Antibody Fv variants against a SirA family protein

The target is a SirA family protein from Sulfolobaceae: MSEEVDLTKQSGGCGANSPAVTLMKTWLEKGGNRNIKVVATPGVQVDQVEMWVAAMSEQGVKLIEKKIEDGKVVFTISLP

The starting antibody Fv, numbered sequentially along each chain, is: VH: EVTLKESGPALVKPTQTLTLTCTFSGFSLSTTGVAIGWIRQPPGKALEWLANILYSGYIYYNPSLKNRLTISKDTSKNQVVLTMTNMDPVDTATYYCARWKLLGFEVWGQGTMVTVSS VL: DIQMTQSPSSLSASVGDRVTITCLASEDIVLMLAWYQQKPGKAPKLLIYAASLLKSGVPSRFSGSGSGTDYTLTISSLQPEDFATYYCQQGDDYPYTFGGGTKVEIK

Predicted complex (target, then binder):
């Protein structure tokens, strides 16, 4: 079962680190050993998701898939 | 091997514009998840973040300095350029460029000392 | 702006001592914390990222811990080469801010 994190629905989130914080909290609170789906608006949110995955790659976080759906970017990310 | 090197003038007069160039090798700024940042350190004082420029071209400035800072990149030359206007003696510092991966500045240049005085 | 308060500002210790440096954030930074070592005349070096993850090549005597607003760098057995100033840095929100530094001197 994949969990969906919809960054496009966040209120009050701004600046470079808000999407990355959301992903970090998701992993810490709900654990790993699973894939999650992340929905982001092109621009800052997409950049933050990609930066976070790159930063956590030595810890085993992997980008499985990136695709565009209805003007949004949908990521599938493996959390160890 | 990843390296970065800062270049620019060692001495700048008050009110002049400082231009610093970061030349790097061992990676490309077009690589997803990569960024270059600028940090300065006044003599004997703490580090202060100035700006980041991302692989995507998105730019973040320190809000306290944003009216004075411009950052740009030339990916084909492996260079990032920082411009800071209206220099003042309080801006005397060592200026560093460093590769940013969201959770830290993992590789730093050696730094370049810039003195602002008459 | 997220303020980072680092303590102590300096300390003296002997080789082999356990050293603890504290960093307090003005708001929850959710483990988005890095530790750097800086020796005189040199650029900082990243030691720890994500509060507790060692950068490749960093000796295992260095460790990081903490959560929320309170973070700690520990050197389990101080070595002569650990004479340096240590900085924490939050990467949670811009401007990315640094602590004031802790100077570690070897007796």
């Amino acid at each position: 079962m994949s969990e969906e994190v919809d960054l496009t629905k966040q209120s009050g989130g701004c600046g470079a680190n808000s999407p990355a914080v959301t992903l970090m909290k998701t992993w810490l609170e709900k654990g790993g050993n699973r894939n999650i789906k992340v929905v982001a608006t092109p621009g800052v949110q997409v950049d933050q998701v990609e930066m976070w995955v790159a930063a956590m790659s030595e810890q085993g976080v992997k980008l499985i898939e990136k695709k565009i759906e209805d003007g949004k970017v949908v990521f599938t990310i493996s959390l160890p | 091997e990843v390296t970065l090197k800062e270049s620019g003038p060692a001495l700048v007069k008050p009110t002049q514009t400082l231009t610093l160039t970061c030349t790097f090798s061992g990676f490309s700024l077009s690589t997803t998840g990569v960024a270059i940042g600028w940090i300065r350190q006044p003599p004997g004082k703490a580090l202060e973040w100035l700006a980041n420029i991302l692989y995507s071209g998105y730019i973040y400035y320190n809000p306290s300095l944003k009216n004075r800072l411009t950052i740009s990149k030339d990916t084909s030359k492996n260079q990032v350029v920082l411009t800071m206007t209206n220099m003042d003696p309080v801006d005397t510092a060592t200026y560093y460029c460093a590769r940013w991966k969201l959770l830290g500045f993992e590789v730093w240049g050696q730094g370049t000392m810039v003195t602002v005085s008459s | 702006d997220i303020q980072m308060t680092q303590s102590p500002s300096s300390l003296s210790a002997s080789v082999g001592d356990r050293v603890t440096i504290t960093c307090l954030a003005s708001e929850d930074i959710v483990l988005m914390l890095a530790w750097y070592q800086q020796k005189p005349g040199k650029a900082p070096k990243l030691l720890i990222y994500a509060a507790s993850l060692l950068k490749s090549g960093v000796p295992s005597r260095f460790s990081g811990s903490g959560s929320g607003t309170d973070y700690t760098l520990t050197i389990s057995s101080l070595q002569p080469e650990d004479f340096a100033t240590y900085y924490c840095q939050q990467g949670d929100d811009y401007p990315y801010t640094f602590g004031g530094g802790t100077k570690v001197e070897i007796k």

All structures and binding effects described here are computed, not measured.

Q: Does heavy Leu102Val make the association between binder and target less stable?

A: No, predicted stability is about the same, so the starting design remains the parent, the best design so far. In CDR-H3, Leu102 rests against target Ala20, Met51 and Trp52, whereas the shorter valine only grazes target Ala55. Light Tyr49 also loses its hydrogen bond to target Gln59. New packing by heavy Tyr60 and light Met32 may offset these losses.

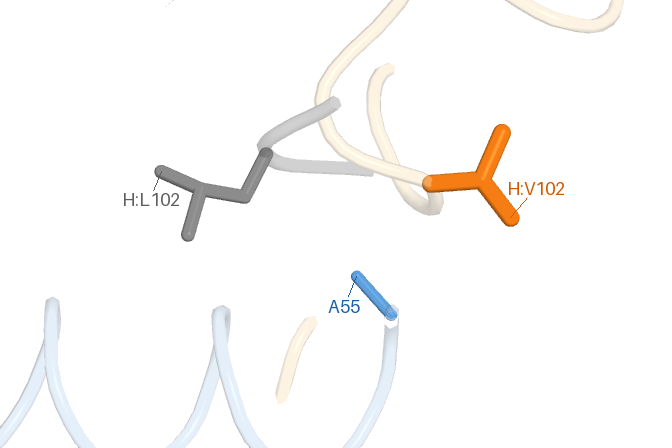
Heavy Leu102Val near target Ala55, with the parent laid onto the new pose, the old side chain gray, the new one orange and the target blue. Each close-up shows one of several predicted models, with close polar atoms joined by dashes; the discussion ignores those that don't recur across predictions.

Q: In the computational model, does heavy Leu54Phe/light Leu53Thr tighten or loosen the complex?

A: It loosens the modelled complex greatly and is dropped. In the parent, heavy Leu54 in CDR-H2 lies against target Asp47, and light Leu53 in CDR-L2 against target Gln59. The variant cannot be placed reliably on the target. The larger phenylalanine might crowd its site, but either substitution could be responsible.

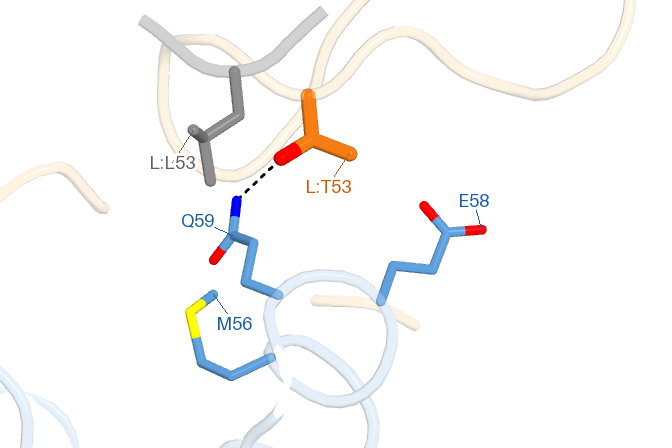
Light Leu53Thr with target Met56, Glu58 and Gln59.

Q: Does heavy Gly33Asp/light Leu53Val strengthen the binder's hold on the target?

A: No, predicted binding gets much weaker, and the parent stays. Heavy Gly33 in CDR-H1 sits just within reach of target Glu50, Met51 and Ala54, while light Leu53 meets target Gln59. No dependable binding arrangement emerges for the variant. An aspartate near target Glu50 could cause charge repulsion, though its effect cannot be separated from the valine's.

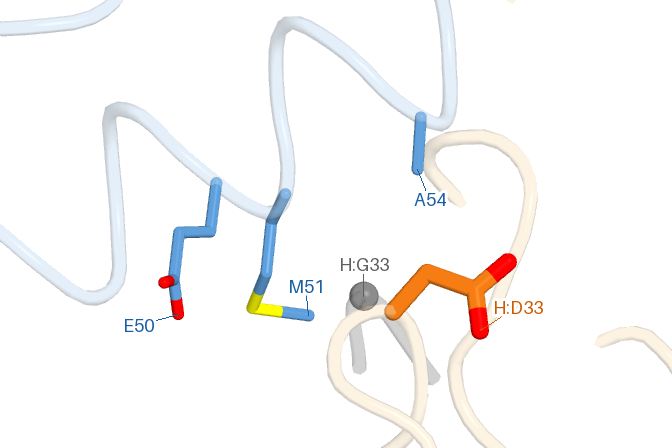
Heavy Gly33Asp with target Glu50, Met51 and Ala54.

Q: Does heavy Leu103Val make the association less stable?

A: No, computed stability hardly changes, and the parent is kept. Leu103 in CDR-H3 contacts target Ala55 and Met56, and valine retains only the methionine contact. A smaller hydrophobic side chain appears to be enough here.

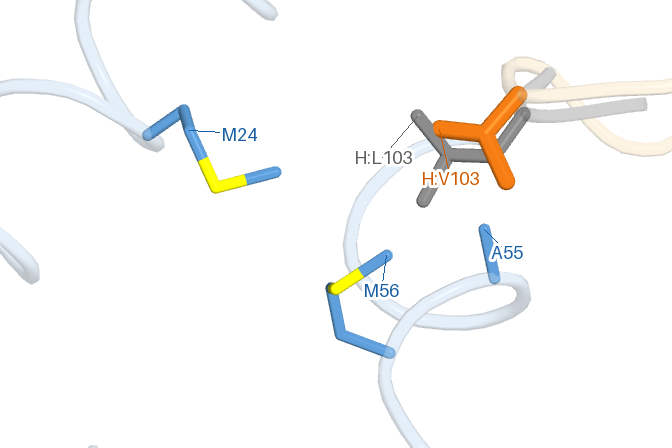
Heavy Leu103Val with target Met24, Ala55 and Met56.

Q: Does heavy Trp100Tyr tighten or loosen the modelled complex?

A: Neither; the modelled complex is about as tight as before, so tyrosine is not adopted. Trp100 in CDR-H3 only brushes target Met51, while tyrosine packs against it. Heavy Tyr55 also gains contact with target Asp47, and heavy Lys101 with target Ala55. These added contacts bring no evident benefit.

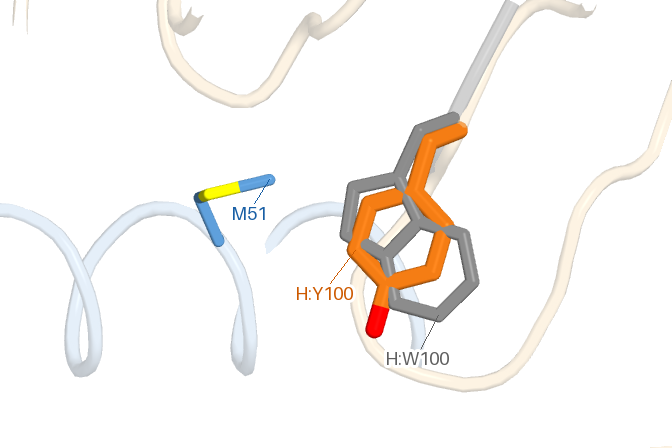
Heavy Trp100Tyr beside target Met51.

Q: Does heavy Ser56Asp strengthen how the binder holds onto the target?

A: No, predicted binding gets weaker, and serine stays. Ser56 in CDR-H2 forms a hydrogen bond with target Asp47, and the variant has no trustworthy bound structure. The likely reason is that aspartate replaces a hydrogen bond donor with a negative charge facing another carboxylate.

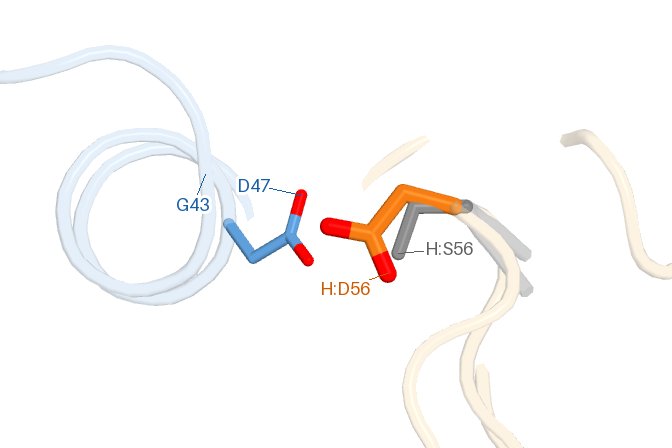
Heavy Ser56Asp with target Gly43 and Asp47, the variant laid onto the parent's pose.

Q: Does light Asp93Glu destabilize the association with the target?

A: No, expected stability is much the same, and the parent stands. Asp93 in CDR-L3 skims the target loop at Ala16 and Asn17, and glutamate skims it at Gly15 and Ala16. Lengthening so loosely engaged a side chain while keeping its charge seems to matter little.

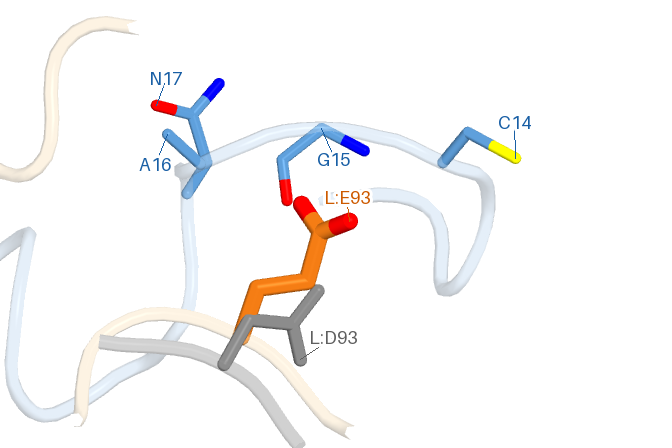
Light Asp93Glu with target Cys14, Gly15, Ala16 and Asn17.

Q: In the model, does light Leu53Asn/Tyr96Asn tighten or loosen the complex?

A: Neither; modelled binding is essentially unchanged, and the pair is set aside. Light Asn53 keeps leucine's contact with target Gln59 and adds a hydrogen bond to it. In CDR-L3, Asn96 loses the hydrogen bond and packing that tyrosine makes with target Asn17.

Elsewhere, light Met32 gains packing with target Ala20 and Met24, and light Asp92 a hydrogen bond to target Ser18, while heavy Leu102 and Leu103 lose some packing. The gains and losses may cancel.

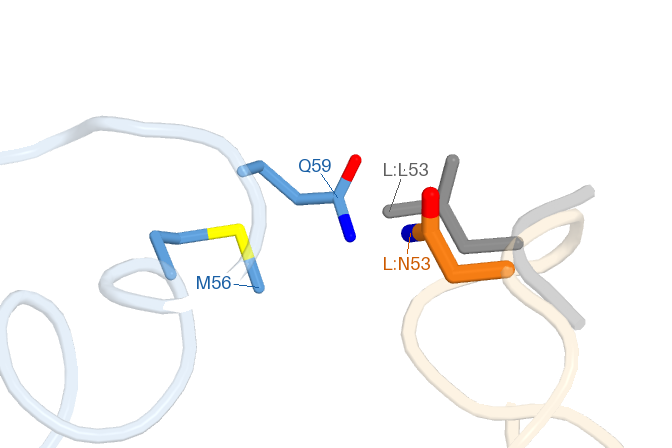
Light Leu53Asn with target Met56 and Gln59.

Q: Does light Asp93Ile strengthen the binder's grip?

A: No, predicted binding stays roughly where it is, and the parent is retained. Isoleucine exchanges aspartate's glancing contacts with target Ala16 and Asn17 for one with target Ser18, and heavy Tyr58 and light Asp92 pick up some packing. Since both acidic and hydrophobic residues are tolerated, light position 93 probably contributes little.

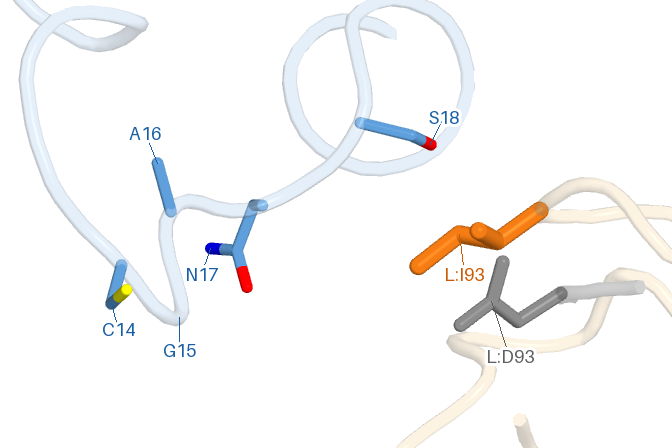
Light Asp93Ile with the target stretch from Cys14 to Ser18.

Q: Does heavy Gly33Pro make the association less stable?

A: No, the predicted association becomes more stable, and this variant becomes the parent. Where glycine scarcely reaches target Glu50, Met51 and Ala54, the proline ring packs against them. It plausibly fills a gap beside the target helix and may also stiffen CDR-H1.

Heavy Thr32 loses contact with target Glu50, but new contacts join heavy Tyr55 to target Asp47, heavy Lys101 to target Ala55, and light Asp93 to target Gly15.

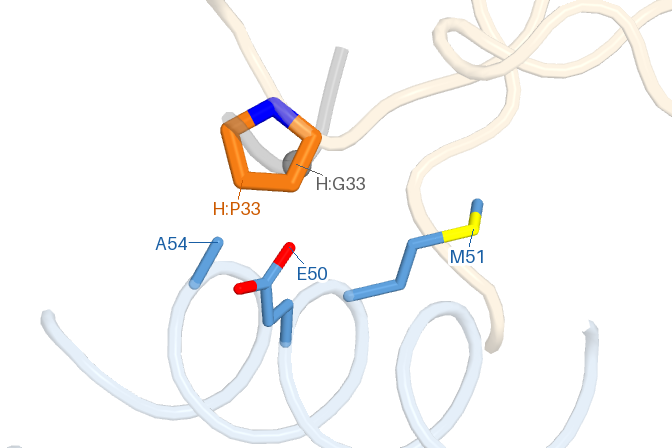
Heavy Gly33Pro with target Glu50, Met51 and Ala54.

Q: Does light Tyr49Ile tighten or loosen the computed complex?

A: It loosens the computed complex, so tyrosine stays. This framework tyrosine forms a hydrogen bond with target Gln59, whereas the shorter, nonpolar isoleucine makes no lasting target contact. New contacts from light Met32 and Asp93 do not make up the difference. The same hydrogen bond disappears in heavy Leu102Val without a net penalty, so the ring's size and shape may matter too.

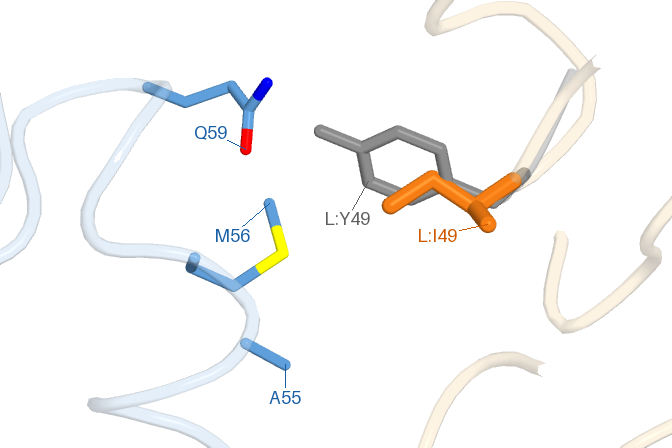
Light Tyr49Ile with target Ala55, Met56 and Gln59.

Q: With heavy Pro33 in place, does heavy Ser56Asp strengthen the hold on the target?

A: No, predicted binding gets far weaker, and the substitution is rejected. Serine still forms its hydrogen bond with target Asp47 in this parent, and the aspartate variant again cannot be positioned with confidence. A loss in both backgrounds supports the inference that this site disfavors a negative charge.

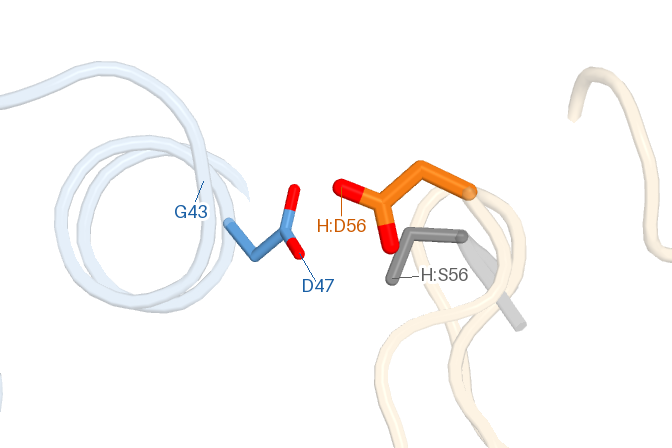
Heavy Ser56Asp with target Gly43 and Asp47.

Q: Does heavy Leu102Tyr make the association less stable?

A: Yes, the association is predicted to become less stable, and leucine is kept. Tyrosine leaves the hydrophobic patch of target Ala20, Met51 and Trp52 to lie against target Ala55 and Glu58, with a hydrogen bond to the latter. Valine also gives up that patch, in the earlier parent and at no clear cost, so lost packing alone does not explain the result. Tyrosine's bulk or polarity may be harder to accommodate.

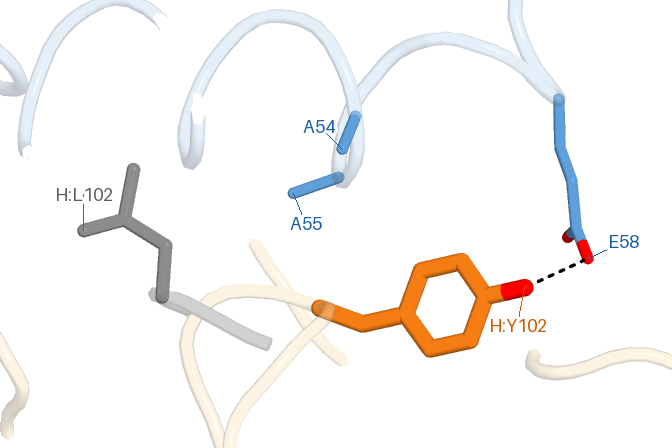
Heavy Leu102Tyr with target Ala54, Ala55 and Glu58, the parent laid onto the new pose.

Q: In the computational model, does light Asp92Leu tighten or loosen the complex?

A: It tightens the modelled complex and is carried into the new parent. Before the change, Asp92 in CDR-L3 has only faint contact with target Gly15, Ala16 and Val21. Leucine packs against target Gly15, and their backbones form a hydrogen bond. Heavy Tyr58 also gains contact with target Gly43. A nonpolar side chain is easier to bury than a charged one, which may let the loops settle together.

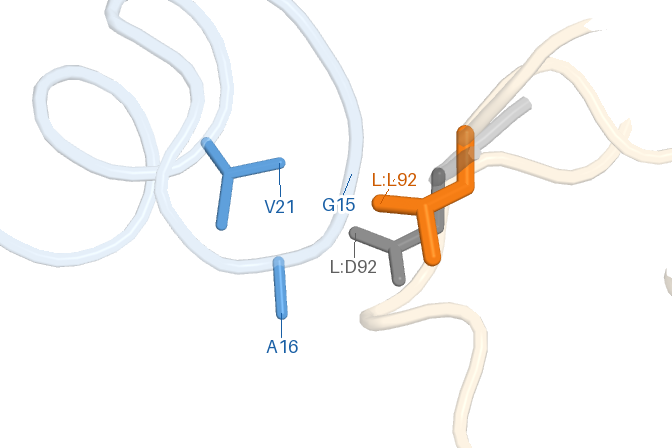
Light Asp92Leu with target Gly15, Ala16 and Val21.

Q: Does heavy Trp100Thr/light Val30Tyr strengthen how the binder holds onto the target?

A: Yes, it strengthens predicted binding, and both substitutions join the parent. Light Tyr30 in CDR-L1 keeps valine's contacts with target Val21 and Lys25 and extends to target Ala16. Heavy Thr100, like tryptophan, only brushes target Met51, while heavy Leu103 gains packing with target Met56. Tyrosine's reach or extra room in CDR-H3 could each help, but neither substitution is tested alone.

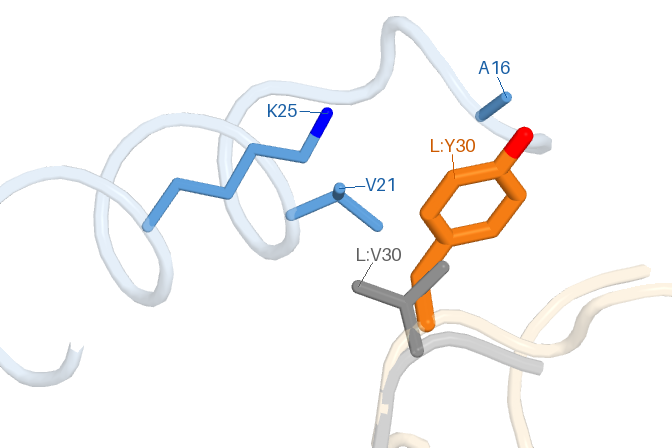
Light Val30Tyr with target Ala16, Val21 and Lys25.

Q: Does heavy Tyr58Gly/light Ser56Lys make the association less stable?

A: No, computed stability is about the same, and the parent stays. In CDR-H2, glycine gives up tyrosine's packing with target Gly43, Val44 and Asp47, and heavy Tyr55 loses its hydrogen bond to target Asp47. Light Lys56 in CDR-L2, like serine, hardly reaches target Glu58. The contacts do not explain why these losses cost so little.

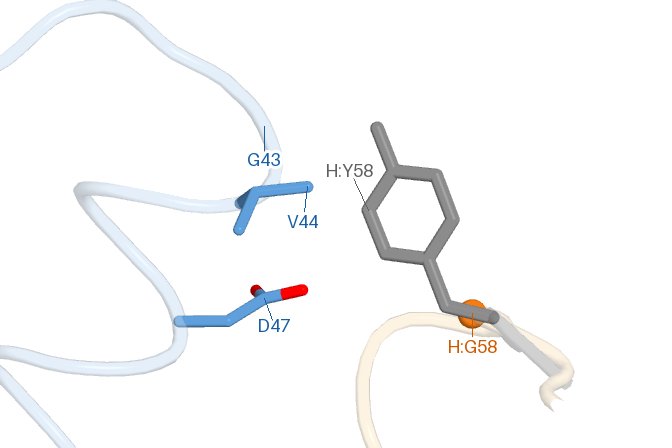
Heavy Tyr58Gly with target Gly43, Val44 and Asp47.

The best design overall carries heavy Gly33Pro/Trp100Thr and light Val30Tyr/Asp92Leu. Its interface is modelled with confidence, and it is predicted to bind far better than the starting design.

Its sequence is: VH: EVTLKESGPALVKPTQTLTLTCTFSGFSLSTTPVAIGWIRQPPGKALEWLANILYSGYIYYNPSLKNRLTISKDTSKNQVVLTMTNMDPVDTATYYCARTKLLGFEVWGQGTMVTVSS VL: DIQMTQSPSSLSASVGDRVTITCLASEDIYLMLAWYQQKPGKAPKLLIYAASLLKSGVPSRFSGSGSGTDYTLTISSLQPEDFATYYCQQGLDYPYTFGGGTKVEIK

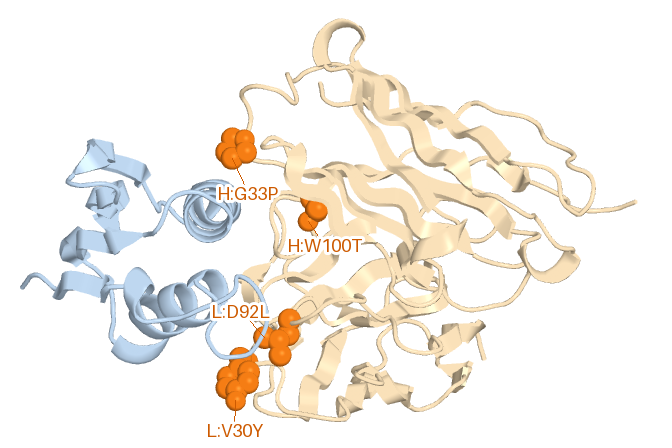
The whole final complex, with the target pale blue, the binder pale orange and the side chains that differ from the start as orange spheres.

The predictions favor a binder that covers the target's helical surface around Met51 with compact nonpolar side chains. Proline suits heavy 33, against target Glu50 and Met51. Leucines at heavy 102 and 103 cover target Ala20, Met51, Trp52, Ala55 and Met56, with valine tolerated at either position. Around this patch, the favored design uses neutral hydrogen bonding groups: heavy Ser56 for target Asp47, heavy Tyr55 for target Asp47 and Glu50, and light Tyr49 for target Gln59.

At the target loop holding Gly15 and Ala16, the models prefer leucine to aspartate at light 92, and favor tyrosine at light 30 when it is paired with threonine at heavy 100. Light 93 appears permissive.

The predictions argue against aspartate at heavy 56, tyrosine at heavy 102 and isoleucine at light 49. They also disfavor heavy Leu54Phe/light Leu53Thr and heavy Gly33Asp/light Leu53Val, although those penalties can be assigned only to the pairs.